Mutating a nanobody against a bacterial integrase

The target was a bacterial integrase, or possibly one domain of it.

Target sequence: MSLPGQKTTTSSIDWDDFKSLIFKLERDKNYKYCLLIATGVFTGLRISDLLQLRWCQFDDTNYLNVVEKKTKKPRKIKINPDLLDLIERIQVKMEITDTSQYIFLNRYGTKPIDRSWVNVNLKKIFKKYKIEVEGNVSTHMFRKTLGNRILKLNNYSNESIVLLNSIFQHSSIQLTKVYLGIKEREIMGVYDSLHL

Starting nanobody, numbered sequentially along the chain: QVQLQESGGGLVQAGGSLRLSCAASGSISDRYVFGWYRQAPGKEREFVAAITREGTTGYADSVKGRFTISRDNAKNTVYLQMNSLKPEDTAVYYCAVRRRFNSDYLYWGQGTQVTVSS

The predicted pose of the binder on its target:
Amino acid sequence: MSLPGQKTTTSSIDWDDFKSLIFKLERDKNYKYCLLIATGVFTGLRISDLLQLRWCQFDDTNYLNVVEKKTKKPRKIKINPDLLDLIERIQVKMEITDTSQYIFLNRYGTKPIDRSWVNVNLKKIFKKYKIEVEGNVSTHMFRKTLGNRILKLNNYSNESIVLLNSIFQHSSIQLTKVYLGIKEREIMGVYDSLHL
Amino acid sequence: QVQLQESGGGLVQAGGSLRLSCAASGSISDRYVFGWYRQAPGKEREFVAAITREGTTGYADSVKGRFTISRDNAKNTVYLQMNSLKPEDTAVYYCAVRRRFNSDYLYWGQGTQVTVSS
């Protein structure tokens, strides 16, 4: 039986743990999941759009253009130079010669890997590298990790929440707040502010 | 406009070594990925090795541990040190460049012959 609350929400990855995990995955030659986690966090793409990415969608313009399956809306995502360098480095290490191919291929090389298989492997990866999170480990944590990092860097300002609402293309600000667990953090912070 | 000039090919006995050089001239982008390819008679051109501006390398399985790619960014020159050569390494070796993330190689050298006798 799981702990209360842990199965109902997906946690974000601590930023230092995220950076350490990316380094360790590349070091240990788990290139697919190194790129999947890094790209998922830096782009904030939903897993269904993330898994459809092809090598040739990245170039020296530092922009990624996608049409999101869920919303049918185009997105133009500015790609961090560190992410571009990682993608190039791994593309070379994986000996990719056909850049029209999917980045996240299944074991047969025929189509992208399945989301449920990604979830299974993410749980194994977090156990292997001893990354502790309060909630469920799943593909949903990439966008939450991005959102929480941006909020933290901007001192949880209302402006940053509005920007994240646009980035995530949520239908309301309340949905974005719930998605990032902001109300729960605010309530818990009230208790923590009580000193003797 | 980039021109690529290979050199260092020749005839060598099995177990021997050769060092290929590829000098690039013209409008060289700092972000180009350099590659070595080879084509044996009657076979398709195949990947040998690649190197990024930052020095990240990749190798075909058939040459790992025997070949080393390196680059001198100041001279715009790429090298292929080939050790423990086998008759199967006999081919014309081509230097090529592409942009990052691109499958299309923009410029190719004329090739240099490597012949490994048994």

All structures and effects on binding described here are estimates from a structure prediction model, not measured results.

The R100H variant, mutated in the binder's CDR3, was predicted to bind far worse than the starting design. R100 had formed salt bridges with the target's D60, D85 and E88, and had also packed against E88. With histidine, the model could no longer place the binder reliably. Histidine is shorter than arginine and mostly neutral at physiological pH, so it presumably offered neither the reach nor the charge that this acidic cluster required. The starting sequence remained the working design.

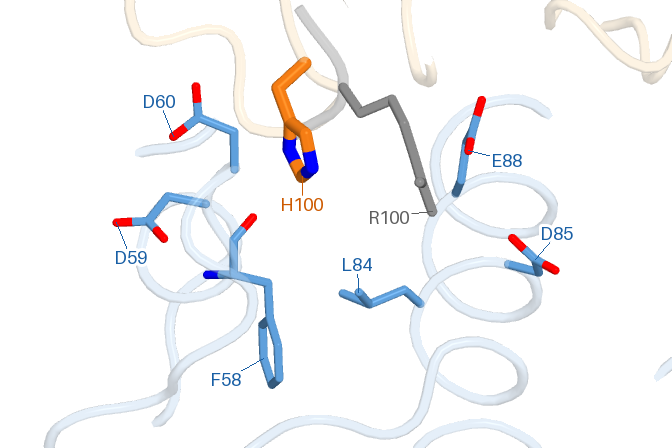
R100H near target residues D60, D85 and E88, with the old side chain in gray, the new one in orange and the target's residues in blue. The close-ups each come from a single predicted structure, whose polar contacts are dashed; the text counts only contacts that most of the models share.

Predicted affinity increased following V33I, in CDR1. Valine had only grazed the target's E88, whereas isoleucine packed against both E88 and V92 on the same helix. Isoleucine keeps the branched, nonpolar character of valine and adds one carbon, which probably closed a small gap. Even a glutamate can offer a packing surface through the hydrocarbon part of its side chain. V33I was carried into the working design.

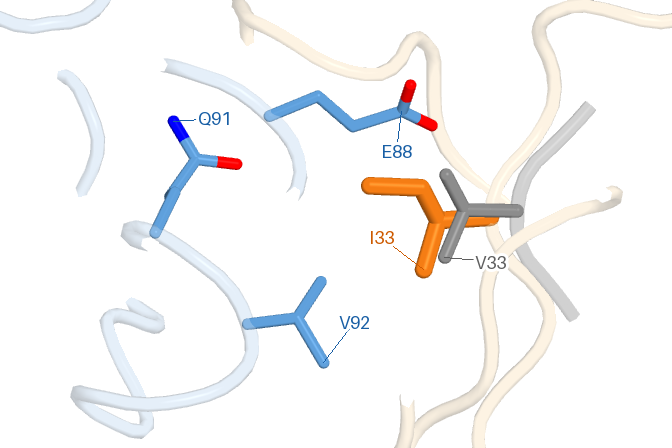
V33I beside target residues E88, Q91 and V92.

R98K, in CDR3, was a large predicted regression from the working design. The arginine had hydrogen bonded to the target's Q91, and the lysine variant yielded no dependable model of the complex. Since both residues are positive, charge alone was evidently not enough. Arginine's longer reach and flat, hydrogen-donating tip may have been what mattered, and it was kept.

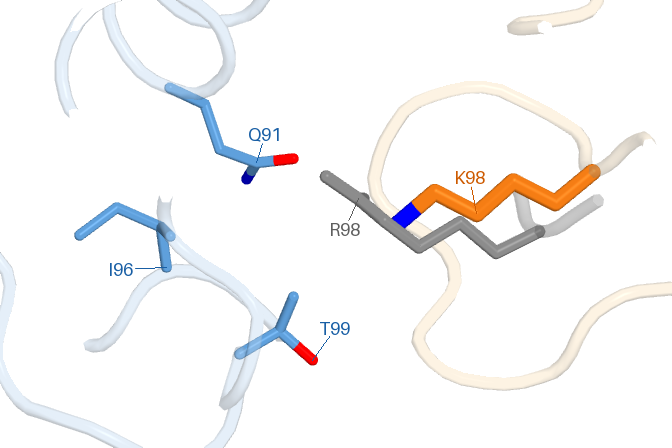
R98K with target residues Q91, I96 and T99.

For S103L, also in CDR3, computed affinity was lower than that of the working design. Serine had rested against the target's loop residue T99 and hydrogen bonded to it through both side chain and backbone. Leucine packed against target T97 and T99, but those hydrogen bonds were gone. The added nonpolar contact apparently did not repay the loss of a small hydroxyl group suited to this polar loop, and serine stayed.

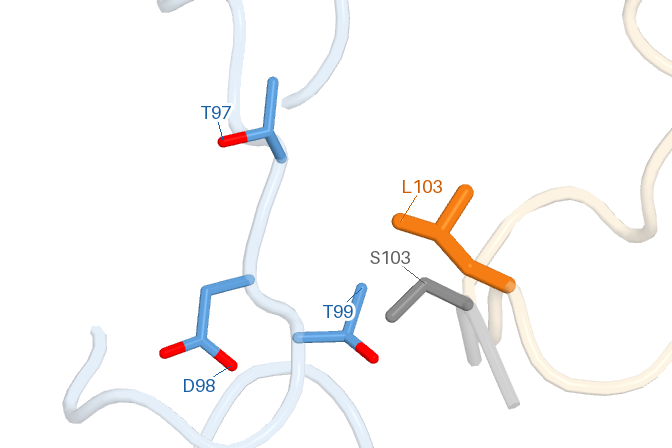
S103L next to target residues T97, D98 and T99.

F101L brought a steep decline in predicted affinity. This CDR3 phenylalanine had packed into a site formed by the target's F58, D59, L84, I87 and E88, while its backbone hydrogen bonded to target T99. With leucine, the binder's position became uncertain. Leucine is also hydrophobic, so the likely requirement was the size and flat shape of the ring, which could span the space between the target's loop and helix. The mutation was dropped.

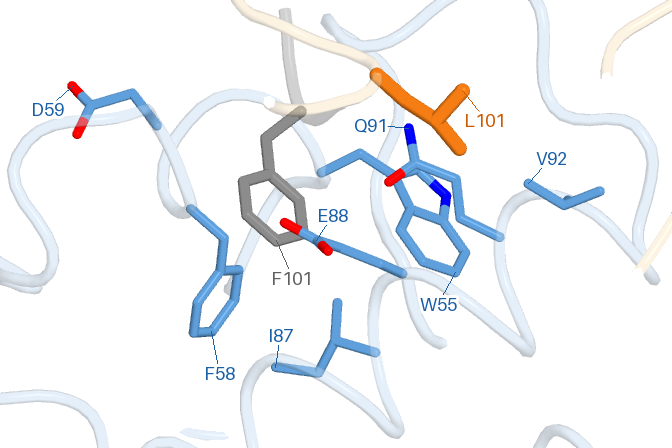
F101L among target residues F58, D59, I87 and E88.

The N102Y variant was expected to bind worse than the working design. This CDR3 asparagine had made only marginal contact with the target's T99, yet the tyrosine variant could not be docked with confidence. So little contact does not explain the result. One possibility is that the bulky ring disturbed the loop that presents the neighboring F101 and S103. Asparagine was retained.

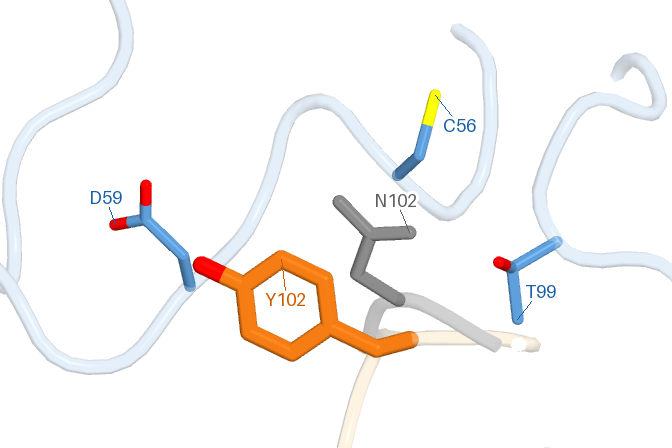
N102Y near target residues C56, D59 and T99.

Modelled affinity decreased sharply following T56P, in CDR2. Threonine had lain against the target's R89, V92 and K93, on the helix, and with proline no trustworthy arrangement emerged. Proline restricts the backbone and lacks an amide hydrogen, so it may have bent CDR2 away from a shape that fitted the helix. The working design kept T56.

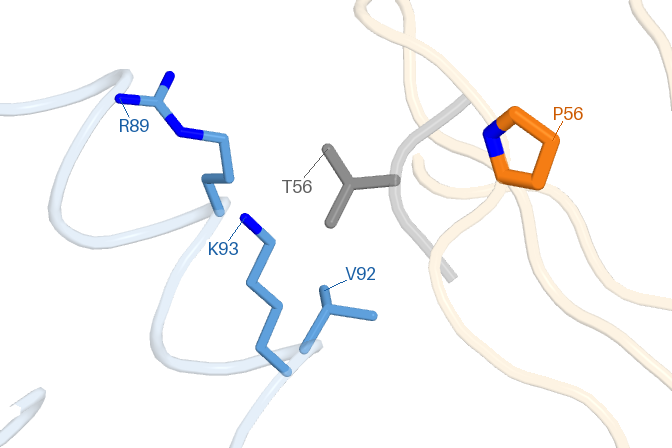
T56P against target residues R89, V92 and K93.

Y59F, in CDR2, left predicted binding essentially unchanged. Tyrosine and phenylalanine each just brushed the target's E95, suggesting that the tyrosine hydroxyl contributed little. Elsewhere, the binder's S103 gained a hydrogen bond to the backbone of target T97, without evident benefit. The mutation was not adopted.

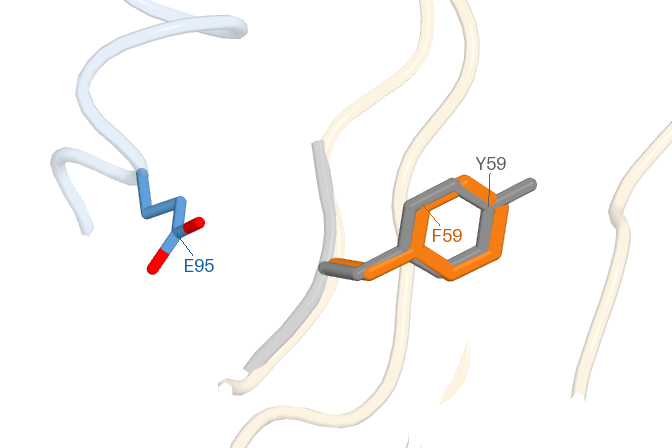
Y59F beside target residue E95.

For T52A, predicted affinity was far lower than that of the working design. This CDR2 threonine had packed against the target's E88 and V92, and the alanine variant had no well-defined placement on the target. Alanine lacks threonine's methyl and hydroxyl branches, which probably left the helix without a close-fitting partner at this spot. Threonine stayed.

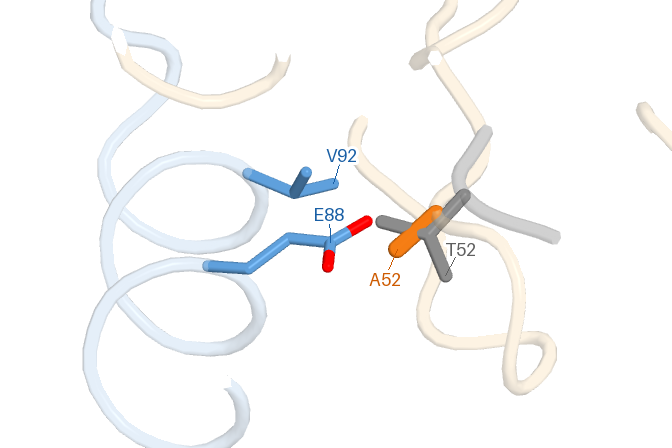
T52A facing target residues E88 and V92.

Y59R gave a predicted improvement over the working design. Like the tyrosine, the arginine made only slight contact with the target's E95, and elsewhere the binder's S103 lost its packing against target T99. The contacts therefore do not explain the gain. A longer-range attraction to the acidic E95 is plausible, and would fit the lack of effect from neutral phenylalanine, but no salt bridge from R59 was seen. Y59R joined V33I in the working design.

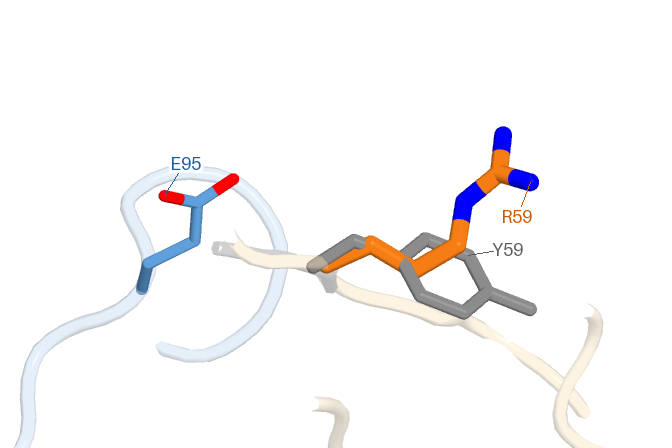
Y59R beside target residue E95.

The T52K variant was predicted to bind far worse. Where threonine had fitted against the target's E88 and V92, lysine left the model unable to settle on a complex. A positive charge near E88 might look attractive, but the long side chain probably had too little room. Taken with T52A, this suggested a snug site that tolerated neither trimming nor much enlargement. T52 was again retained.

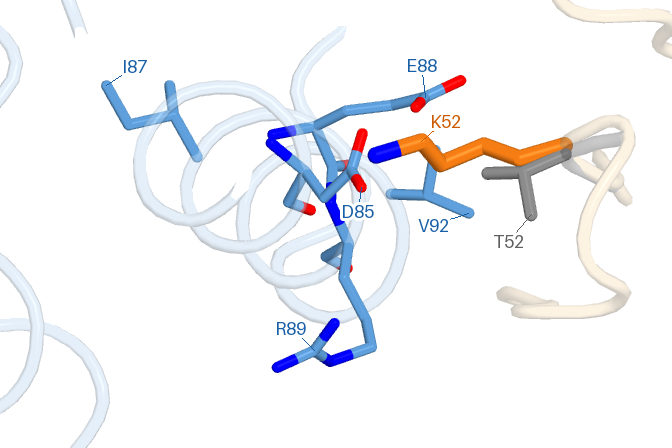
T52K, with the variant laid onto the earlier design's pose, near target residues D85, E88, R89 and V92.

Computed affinity increased greatly following A50M, in CDR2. Alanine had hardly reached the target's V92, while methionine packed against both V92 and E95, where the helix gives way to a loop. Its long, flexible, nonpolar side chain seems to have filled an empty space. Elsewhere in the binder, F101 gained a backbone hydrogen bond to target T99 and S103 gained packing against target D98 and T99, although I33 no longer packed on V92. These shifts suggest that the binder had settled slightly differently as a whole. A50M was carried forward with V33I and Y59R.

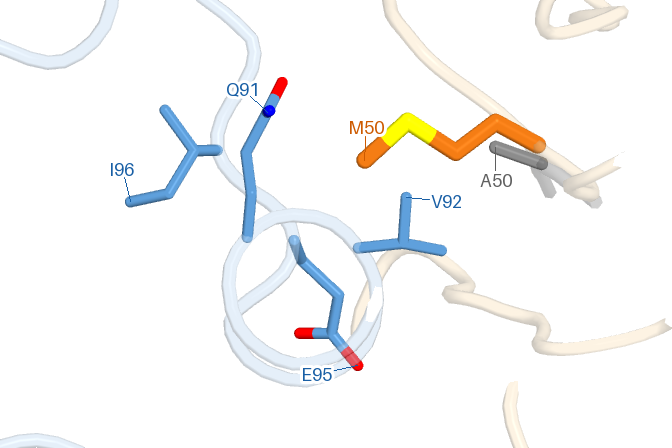
A50M with target residues Q91, V92, E95 and I96.

R98Q was a predicted regression from the new working design. The arginine's hydrogen bond to the target's Q91 gave way to glancing contacts with Q91 and target T99. A backbone hydrogen bond to Q91 also shifted from the binder's R100 to F101. Neutral glutamine cost less than positive lysine had, though in a different background, which again suggested that arginine's geometry mattered more than charge alone. R98 remained.

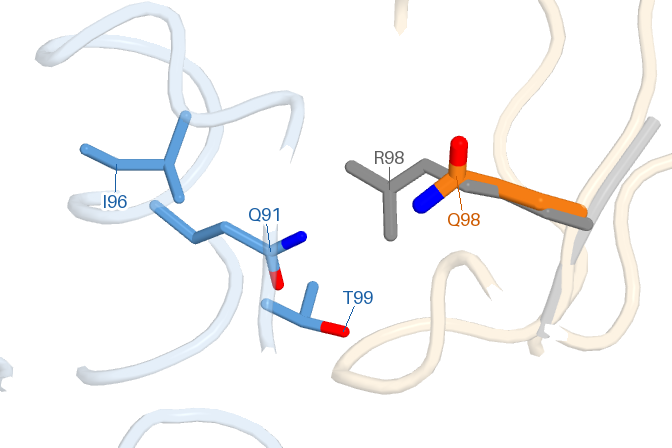
R98Q with target residues Q91, I96 and T99.

For T57M, in CDR2, predicted affinity was similar to that of the working design. Both threonine and methionine only skimmed the target's V92 and K93. Unlike at position 50, the longer side chain found no new packing, presumably because this position lay at the rim of the interface. The mutation was set aside.

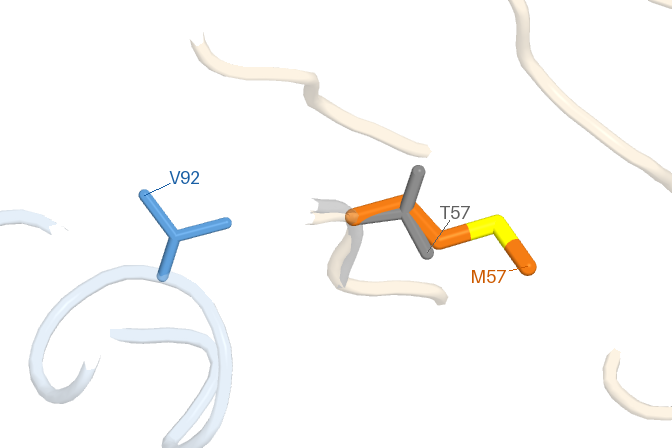
T57M near target residue V92.

R31Q, in CDR1, produced no appreciable change in modelled affinity. R31 had formed a salt bridge with the target's D85 in the starting design, but by this stage it made only faint contact with target D60 and E88, as did glutamine. Elsewhere, the binder's R98 gained a hydrogen bond to the backbone of target I96, while R100 lost its salt bridge with target D60 and S103 lost its hydrogen bond to the backbone of target T97. These changes may have offset one another or simply been minor. The charge at position 31 appeared dispensable, but the working design was left as it was.

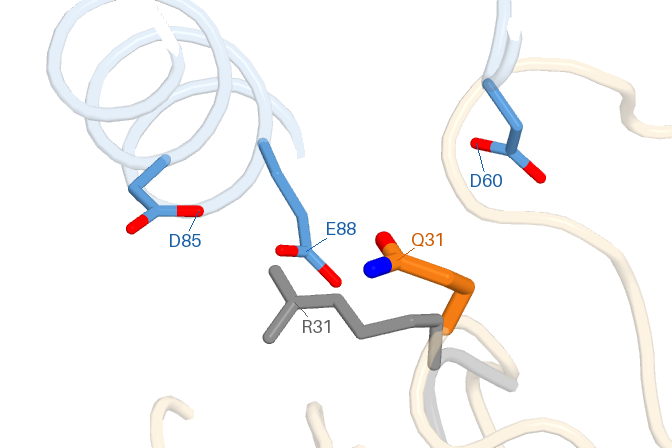
R31Q near target residues D60, D85 and E88.

The T57L variant was expected to bind about as well as the working design. Leucine, like threonine, stayed at the fringe of the target's V92 and K93. A hydrophobic side chain helps mainly when it becomes buried, and this one apparently did not. It was not carried forward.

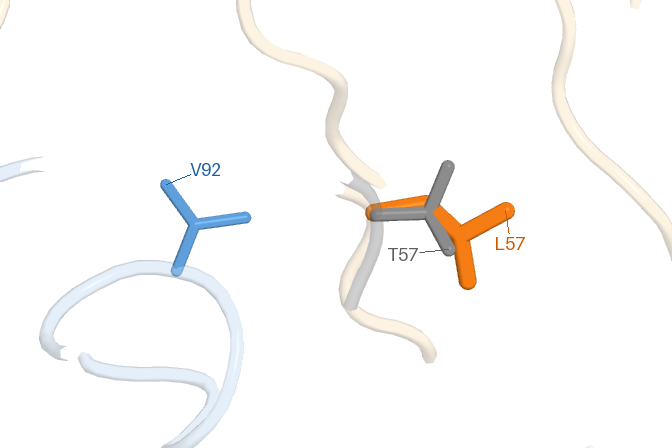
T57L near target residue V92.

Predicted affinity decreased steeply following M50V. Methionine's packing against the target's V92 and E95 shrank to a light touch on V92. The binder's I33 gained packing against target E88, but CDR3 lost the hydrogen bonds from R98 and the R100 backbone to target Q91, and from the F101 backbone to target T99. Valine, like the original alanine, was probably too short to fill the space, so length seemed to matter as well as hydrophobicity. Methionine was kept.

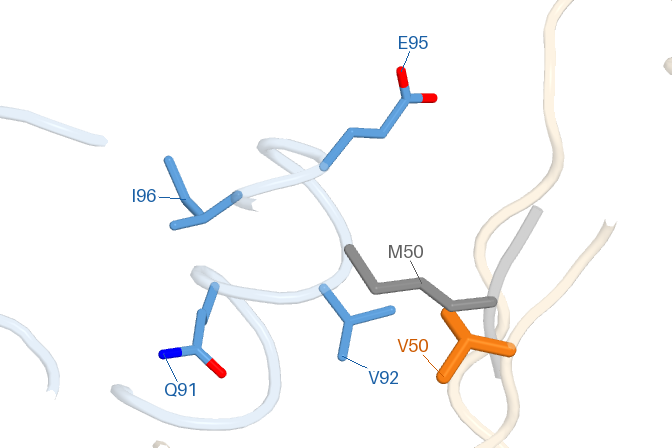
M50V with target residues Q91, V92, E95 and I96.

T57Y made no real difference to predicted binding. Tyrosine remained as loosely associated with the target's V92 and K93 as threonine had been, and a new backbone hydrogen bond from the binder's R59 to target E95 brought no clear gain. With methionine, leucine and tyrosine all neutral in effect, position 57 appeared permissive. Threonine stayed.

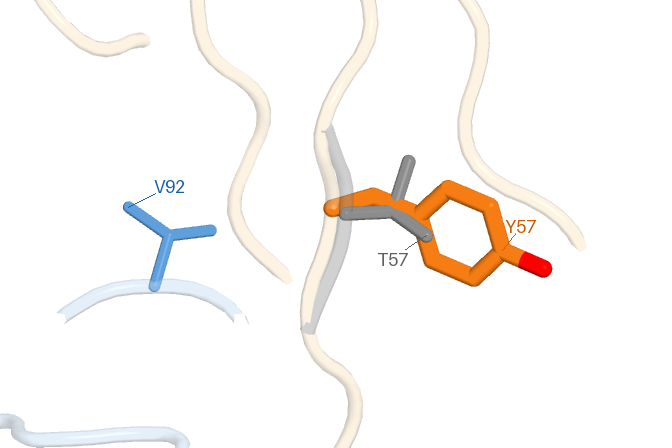
T57Y near target residue V92.

The best design overall was V33I/A50M/Y59R. It was predicted to bind far better than the starting nanobody, and its interface was modelled with confidence.

Final sequence: QVQLQESGGGLVQAGGSLRLSCAASGSISDRYIFGWYRQAPGKEREFVAMITREGTTGRADSVKGRFTISRDNAKNTVYLQMNSLKPEDTAVYYCAVRRRFNSDYLYWGQGTQVTVSS

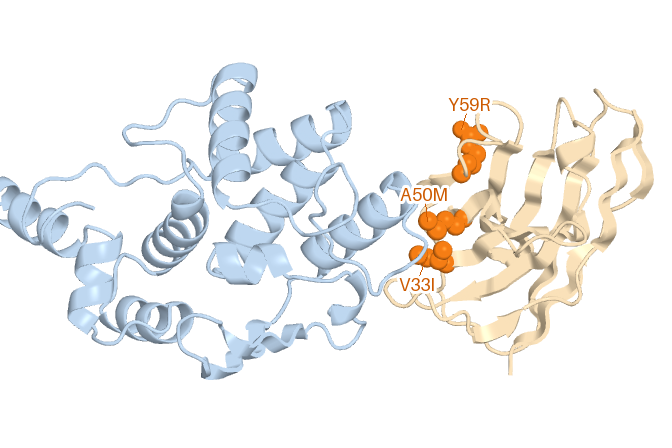
The whole final complex, with the target in pale blue, the binder in pale orange and the side chains that differ from the start as orange spheres.

On this target, the predictions favored a CDR3 with closely matched side chains. They called for arginine at binder position 100 against the acidic D60, D85 and E88, an aromatic ring at 101 in the site lined by F58, L84 and I87, and arginine at 98 to hydrogen bond with Q91. The target loop from T97 to T99 suited a small hydroxyl-bearing residue at 103, and asparagine was preferred to tyrosine at 102.

Along the target helix around E88 and V92, the predictions favored a close fit: a long nonpolar side chain at binder position 50, isoleucine at 33, and threonine at 52 and 56. Arginine was favored at 59, for uncertain reasons, while 31 and 57 tolerated the changes tried. The binder's framework also took part, with F47 packing against target E95 and T97 and K64 forming a salt bridge with E95, though neither was mutated. The binder's E54 and D61 lay near like charges on target E88 and E95, respectively, at an untested cost.

The predictions argued against shortening position 50, changing the size of 52, placing proline at 56, and putting bulky residues at 102 or 103. They also argued against replacing R98, R100 or F101, even with residues that looked chemically similar.